Designing a nanobody against an inhibitor I9 domain

A protein surface that mixes hydrocarbon with polar and charged groups poses an awkward problem: a binder must cover the greasy parts without stripping water from polar atoms it cannot pair with. Our site, formed by strands and loops of the inhibitor I9 domain-containing protein from Rhizoctonia solani, is such a surface.

The target sequence: MQASGRVPISRAGDSAIPGTYIVTLKPDCNLKSHLDSMKQTHQDATPSQFQVIHEFDILKGYQAKLGGPVLDHLTQRNDVKAIVEERRGTLDGIDALDGGY

The starting nanobody: EVQLVESGGGLVQPGGSLRLSCAASGRTSGIISMGWYRQAPGKGRELVAGILVAAGVTGYADSVKGRFTISRDNAKNTLYLQMNSLRPEDTAVYYCAFLQNVDRGGSYVNYLYWGQGTLVTVSS

Here is the predicted structure of the unmutated complex.
């Protein structure tokens, strides 16, 4: 059976921070190796297409500006577990965390 | 911006337990991640436990897996670290930190906000 399909992107809708995503890796994958591969593959990308903002090593994830072919590439990688569009909170919104994450 | 206050540190014997609390106040929206870091004398800060809010993921440094548990109480805006089976090498100042997306003049940027820290000393 051919494993196909792209990793879906969980969109934030009207709350989105455009171009900013959280990427998480599968448990048996190495974050440093993943990021080294991405940086090598996309060494000509602009900062708006690929810029790592924060790494969460023990969580096997990172926050990045992603766009264009870099985002498409991530949806096709075997080591990616999830891609989640970053969201804006509100000034009143402790409940912005309430969606269970 | 969020403001963080740690509590619960103290002196404990090896094998003992402590529960750290991190009370969050001020603007508590836009929290991307929450974590506990520690800094032993003469060393850098290391992340020991954390939560990625949107992805729903928690994680632990190998040195604390099975001994420490991160949790939170959204109703009280409080992050906890339950520390069991403490060892002398766990001696450090423990900090909570929240990564928060902040509106800065129409642009949203991430800032890492820290508490003042709480000292944990594990000594016989």
């Amino acid at each position: 059976m051919q494993a196909s399909g792209r990793v879906p992107i969980s969109r934030a809708g009207d709350s989105a921070i455009p171009g900013t995503y959280i990427v998480t890796l599968k448990p048996d994958c190495n974050l440093k190796s993943h990021l080294d591969s991405m940086k090598q593959t996309h060494q000509d990308a602009t900062p708006s297409q690929f810029q790592v903002i924060h790494e969460f090593d023990i969580l096997k994830g990172y926050q990045a500006k992603l766009g264009g072919p870099v985002l498409d590439h991530l949806t096709q990688r075997n080591d990616v577990k999830a891609i989640v569009e970053e969201r804006r909170g509100t000034l009143d919104g402790i409940d912005a965390l309430d969606g269970g994450y | 911006e969020v403001q963080l206050v740690e509590s619960g540190g103290g002196l404990v014997q090896p094998g003992g337990s402590l529960r750290l609390s991190c009370a969050a106040s001020g603007r508590t929206s836009g929290i991307i991640s929450m974590g506990w870091y520690r800094q032993a004398p003469g060393k850098g800060r290391e992340l020991v436990a954390g939560i990625l809010v949107a992805a729903g993921v928690t994680g632990y440094a190998d040195s604390v897996k099975g001994r420490f548990t991160i949790s939170r109480d959204n109703a009280k805006n409080t992050l906890y670290l339950q520390m069991n089976s403490l060892r002398p090498e766990d001696t450090a100042v423990y900090y909570c930190a929240f990564l928060q997306n902040v509106d800065r003049g129409g642009s949203y940027v991430n800032y890492l906000y820290w508490g003042q820290g709480t000292l944990v000393t594990v000594s016989s």

Numbering runs sequentially along each chain, with no antibody scheme. Every structure and binding effect described here is a computational prediction, not a measurement.

At the start, binder S33, L47, L52, V57 and L99 cover a patch formed by target H54, F56, I58 and L59, while binder N110 hydrogen-bonds to target Q63. Each variant makes two swaps in the reference, the best design so far, so an outcome belongs to the pair.

L52A with G59A, both in CDR2, is a predicted loss. Binder L52 lies against target F56 and L59, while G59 only grazes target I58 and L59. The variant has no reliable pose, but alanine would plausibly leave hydrophobic surface uncovered at 52.

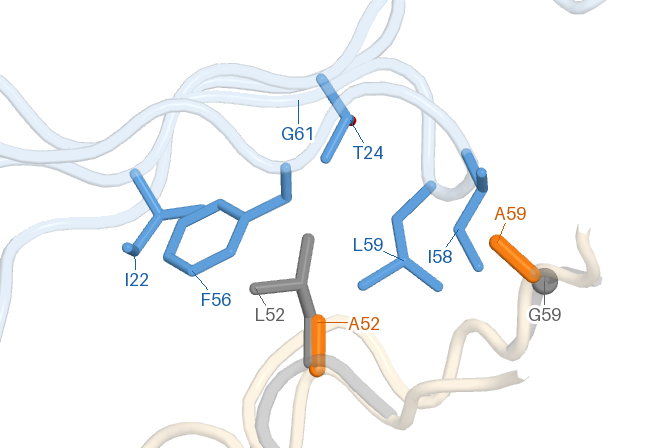
L52A and G59A on the earlier pose near target F56, I58 and L59, with old side chains gray, new ones orange and target residues blue. Each close-up shows one of several predicted models, with close polar atoms joined by dashes; the discussion ignores those that don't recur across predictions.

I51Y with G59W is computed to be unfavorable. Both original CDR2 residues just brush target L59. Two large rings may be more than this region accommodates, though no dependable pose emerges to show it.

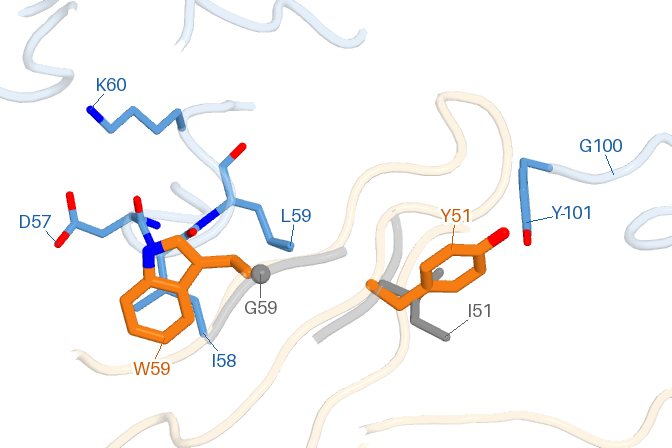
I51Y and G59W on the earlier pose, near target I58 and L59.

G30S with A55V brings a predicted gain. In CDR1, serine turns a faint contact with target G89 into a hydrogen bond to its backbone. In CDR2, alanine hardly reaches target T24, whereas valine rests on I22, T24 and V84. The pose shifts, bringing binder I32 onto target F56 and binder L52 onto target I22. A hydroxyl facing backbone and hydrocarbon facing a largely nonpolar strand surface both make chemical sense. This pair enters the reference.

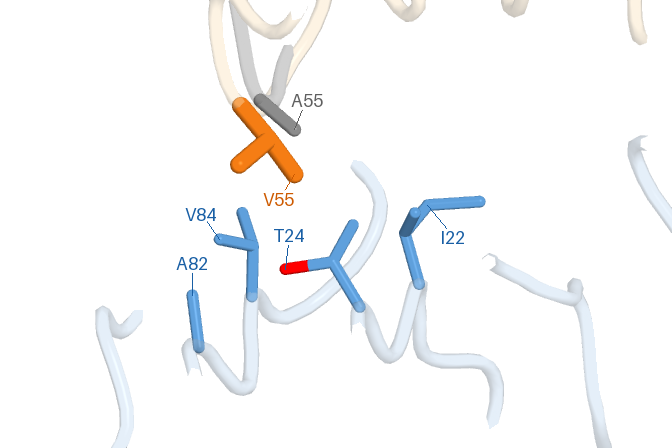
A55V beside target I22, T24, A82 and V84.

For I32L with Y108D, the result is a large predicted loss. Binder I32 in CDR1 sits on target F56 and E86, and Y108 in CDR3 on target I17. The new complex cannot be placed with confidence. Leucine moves the branch point, and aspartate offers charge to a hydrophobic partner, so either could be responsible.

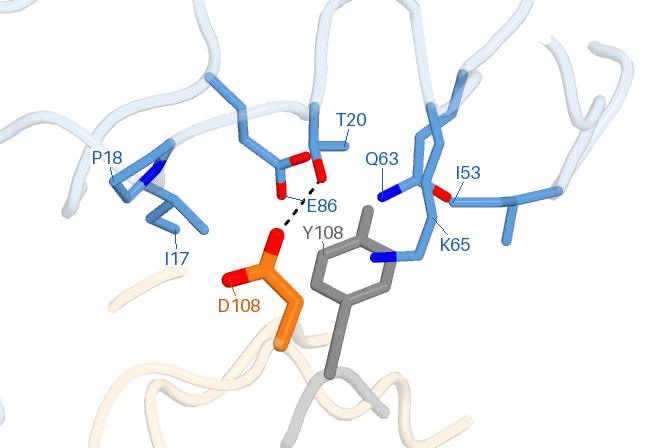
Y108D near target I17, P18 and K65.

I31T with N101T is computed to be strongly favorable. Position 31 in CDR1 makes no steady target contact before or after. In CDR3, N101 leans on target I17; threonine keeps that contact and also packs against and hydrogen-bonds to target E86. Its methyl and hydroxyl seem suited to a spot between hydrocarbon and carboxylate, although I31T could contribute indirectly. Binder V55 leaves target I22 as the pose adjusts. Both threonines carry forward.

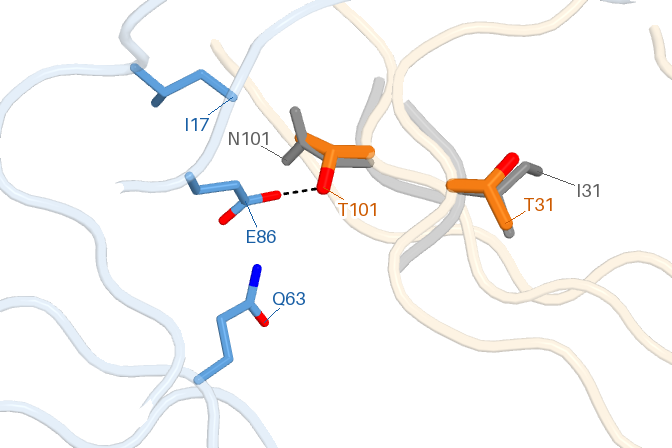
N101T and I31T, with target I17, Q63 and E86.

A large predicted loss follows T28A with I32W, both in CDR1. Alanine gives up a hydrogen bond to target D95 and merely skims I94. In a shifted pose, tryptophan contacts target I22, E86 and R87 but leaves F56. Its new neighbors apparently do not repay what the pair surrenders.

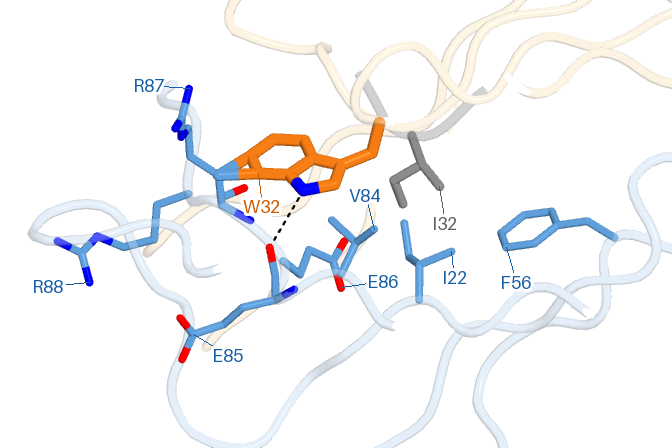
I32W among target I22, F56, E86 and R87.

S29D with G59F is computed to be strongly unfavorable. Binder S29 in CDR1 lightly touches target G89, and G59 lies at the edge of target I58 and L59. Added charge or a bulky ring could interfere, but without a trustworthy pose the contacts cannot say.

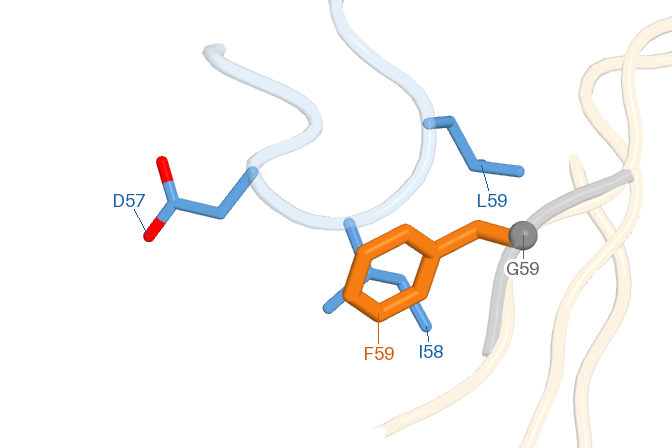
G59F on the earlier pose, beside target D57, I58 and L59.

I51E with G59P also gives a large predicted loss. Both old residues have only marginal contact with the target's hydrophobic patch, and the variant's placement is uncertain. Glutamate may disturb the nanobody's own packing, while proline restricts the backbone and removes its amide hydrogen.

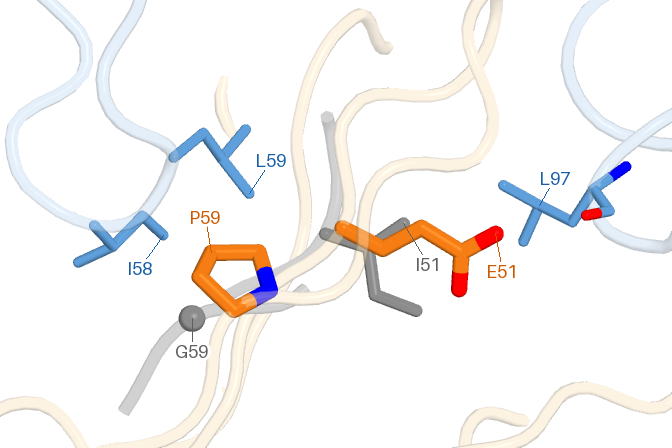
G59P and I51E near target I58 and L59.

Combining V55I with L99G is computed to be very unfavorable. Binder V55 now only grazes target T24, A82 and V84, whereas L99 in CDR3 covers target H54 and F56. No reliable pose results. Glycine would remove that cover and loosen the loop, a plausible cause.

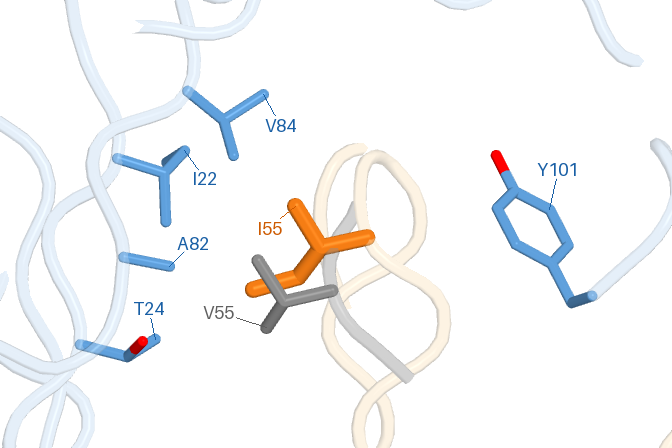
V55I near target T24, A82 and V84.

R27N with N110L produces a large predicted loss. Position 27 in CDR1 goes from a slight touch on target I94 to no steady contact. In CDR3, leucine reaches target H54 as the pose moves, but forfeits asparagine's hydrogen bond to target Q63. Packing alone may be a poor substitute for that bond.

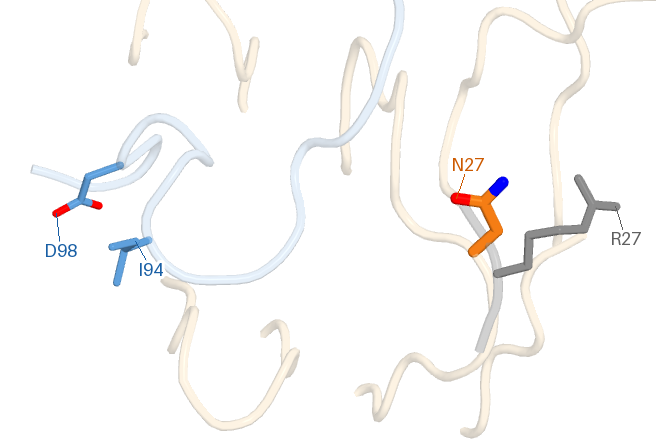
R27N near target I94 and D98.

G50L with V55I, both in CDR2, is computed to be strongly unfavorable. Where glycine scarcely meets the patch, leucine presses on target F56, I58 and L59, and I55 settles on target V84. Yet the binder shifts and its L99 loses target F56. Filling one space may displace a contact that matters more.

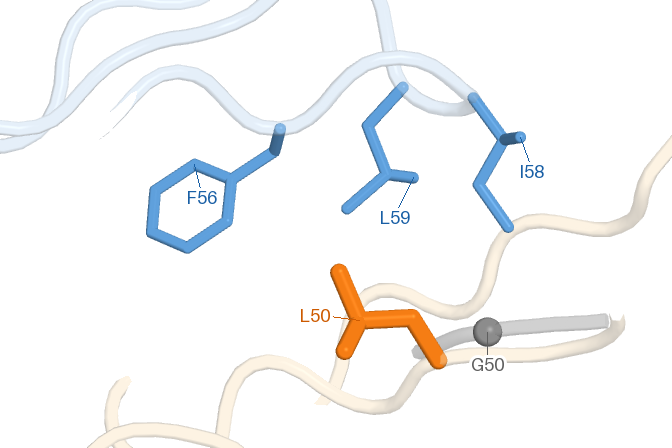
G50L against target F56, I58 and L59.

With T28I and G59L comes another large predicted loss. Isoleucine cannot reproduce the hydrogen bond from binder T28 to target D95, and leucine adds bulk where glycine skims target I58 and L59. The pose is too uncertain to separate these effects.

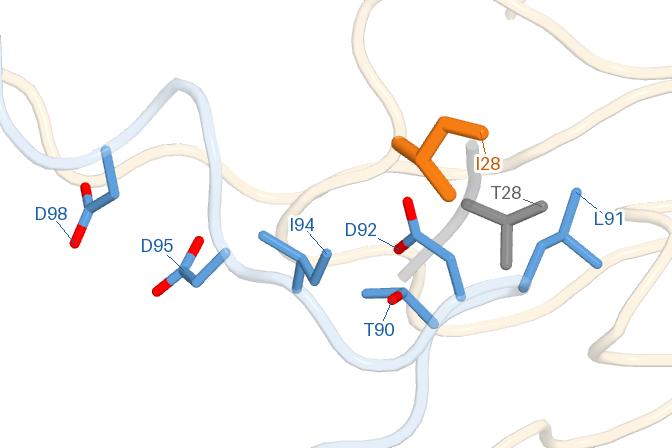
T28I near target I94, D95 and D98.

S30N with N110L is computed to be very unfavorable. In the reference, binder S30 hydrogen-bonds to the backbone of target R87 and rests on R88, while N110 bonds to target Q63. The variant finds no convincing pose. Asparagine may overshoot serine's short reach, and leucine's side chain cannot hydrogen-bond at all.

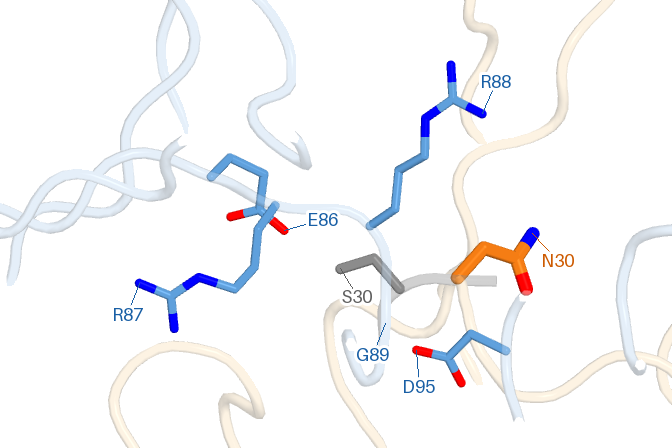
S30N beside target E86, R87, R88 and G89.

S33N with Y108I registers a large predicted loss. In CDR1, serine's packing on target F56 fades to asparagine's light touch on I22 and F56. Position 108 leaves target I17 and R88 for I53 and K65. Binder D103 gains target I17 and the G106 backbone bonds to target K65, but binder I32 loses target F56 and E86, and binder L52 loses target I22. The shift seems to trade central contacts for peripheral ones.

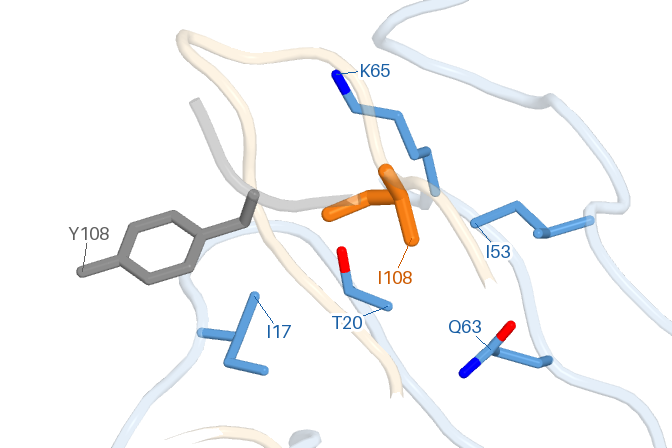
Y108I, with the old binder laid onto the new pose, near target I17, I53 and K65.

R27Y with I32T is computed to be strongly unfavorable. Position 27 exchanges a faint contact with target I94 for equally faint ones with T90, L91 and D92. Threonine at 32 keeps target F56 and hydrogen-bonds to Q63 and E86. As the pose moves, binder V55 gains target I22, and binder Y108 reaches target K65 and the P18 backbone. However, binder L52 loses target I22, and binder T101 loses target I17 and its bond to E86. The new bonds may come at the expense of better ones.

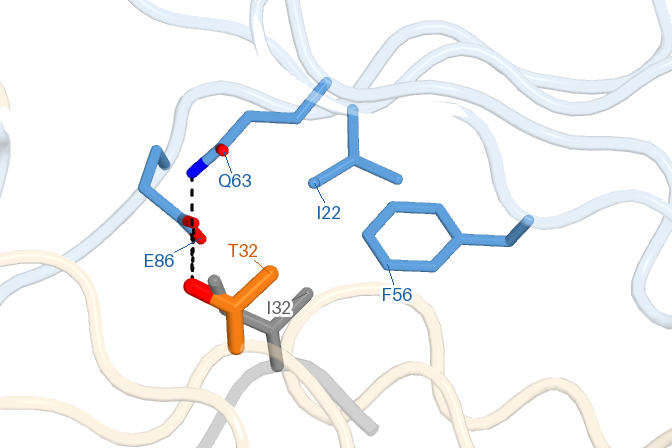
I32T among target I22, F56, Q63 and E86.

Pairing I32T with A54S gives a large predicted loss too, and no dependable pose. Binder I32 rests on target F56 and E86, and A54 in CDR2 on target V84. Both swaps put hydroxyls where hydrocarbon was packing, which may carry a cost in shedding water.

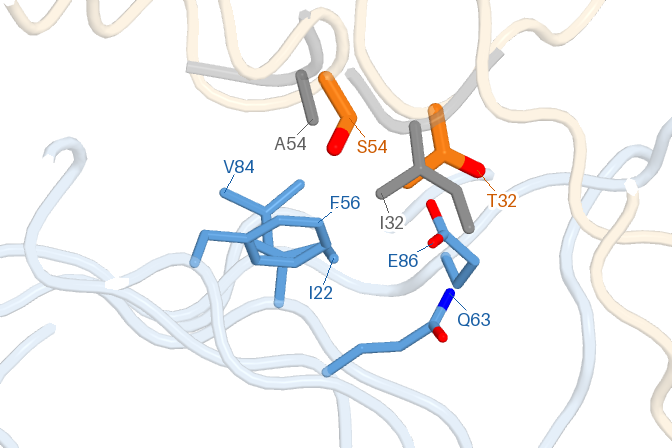
I32T and A54S near target F56, V84 and E86.

S33T with N110T is computed to be favorable. T33 keeps target F56 and adds L59. T110 retains the hydrogen bond to target Q63 and also packs on H54, combining what asparagine and leucine each offer alone. In the adjusted pose, binder I32 gains target I22 and Q63, and binder L52 gains target T24. Threonine plausibly adds packing while preserving polarity. This variant becomes the reference.

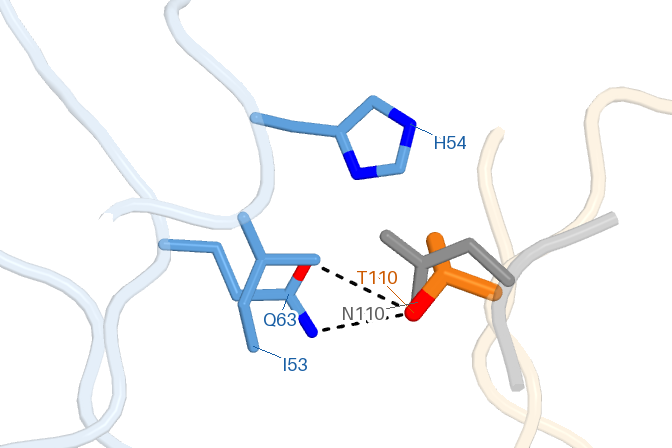
N110T beside target I53, H54 and Q63.

V55E with G59V yields a predicted gain. Replacing valine's loose contacts, E55 hydrogen-bonds to target T24 and forms a salt bridge with K81. V59 packs on target I58 and L59, which glycine only brushes. The pose shifts: binder S29 bonds backbone to backbone with target G89, binder S30 packs on target E86, and binder T33 moves from target L59 to I58. Binder L52 loses target T24, and binder T101 stops packing on target E86. Evidently glycine is not essential at 59. Compact, branched valine may fit especially well, though the other swaps tried there all have different partners. Both swaps are kept.

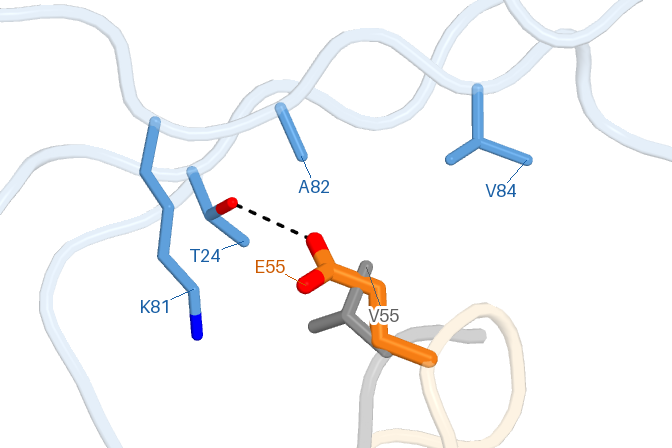
V55E beside target T24, K81, A82 and V84.

This is the best design overall, a large predicted gain over the start with a confidently modelled interface. It carries G30S, I31T, S33T, A55E, G59V, N101T and N110T.

The final sequence: EVQLVESGGGLVQPGGSLRLSCAASGRTSSTITMGWYRQAPGKGRELVAGILVAEGVTVYADSVKGRFTISRDNAKNTLYLQMNSLRPEDTAVYYCAFLQTVDRGGSYVTYLYWGQGTLVTVSS

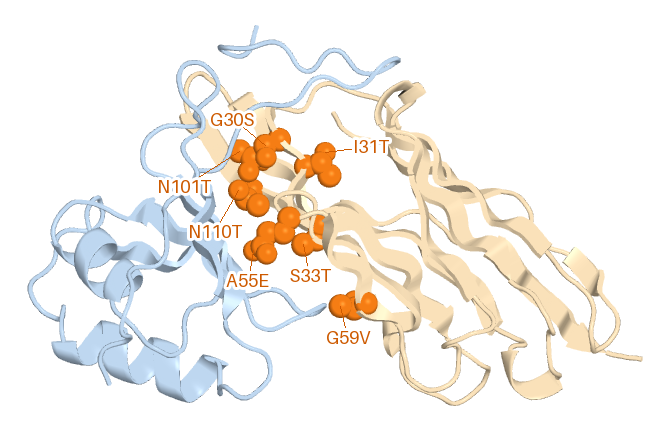
The final complex, with the target pale blue, the binder pale orange and side chains that differ from the start as orange spheres.

The predictions favor modestly sized side chains over the target's hydrophobic surface. Binder I32, T33, L47, L52, V57, V59 and L99 cover target F56, I58 and L59, while binder A54 meets target I22 and V84, and binder Y108 meets target I17 and P18. Around that core, they favor short polar residues: binder S30 and T101 bonding to target E86, and binder T101 and T110 to target Q63. An acid at binder position 55 complements target K81.

Since no swap is tested alone, the cautions are provisional. The predictions argue against replacing binder I32 or Y108, shrinking L52 or L99, putting bulk at 50 or rings at 59, and losing hydrogen-bonding side chains at 28 or 110. They favor new contacts that leave the central packing intact.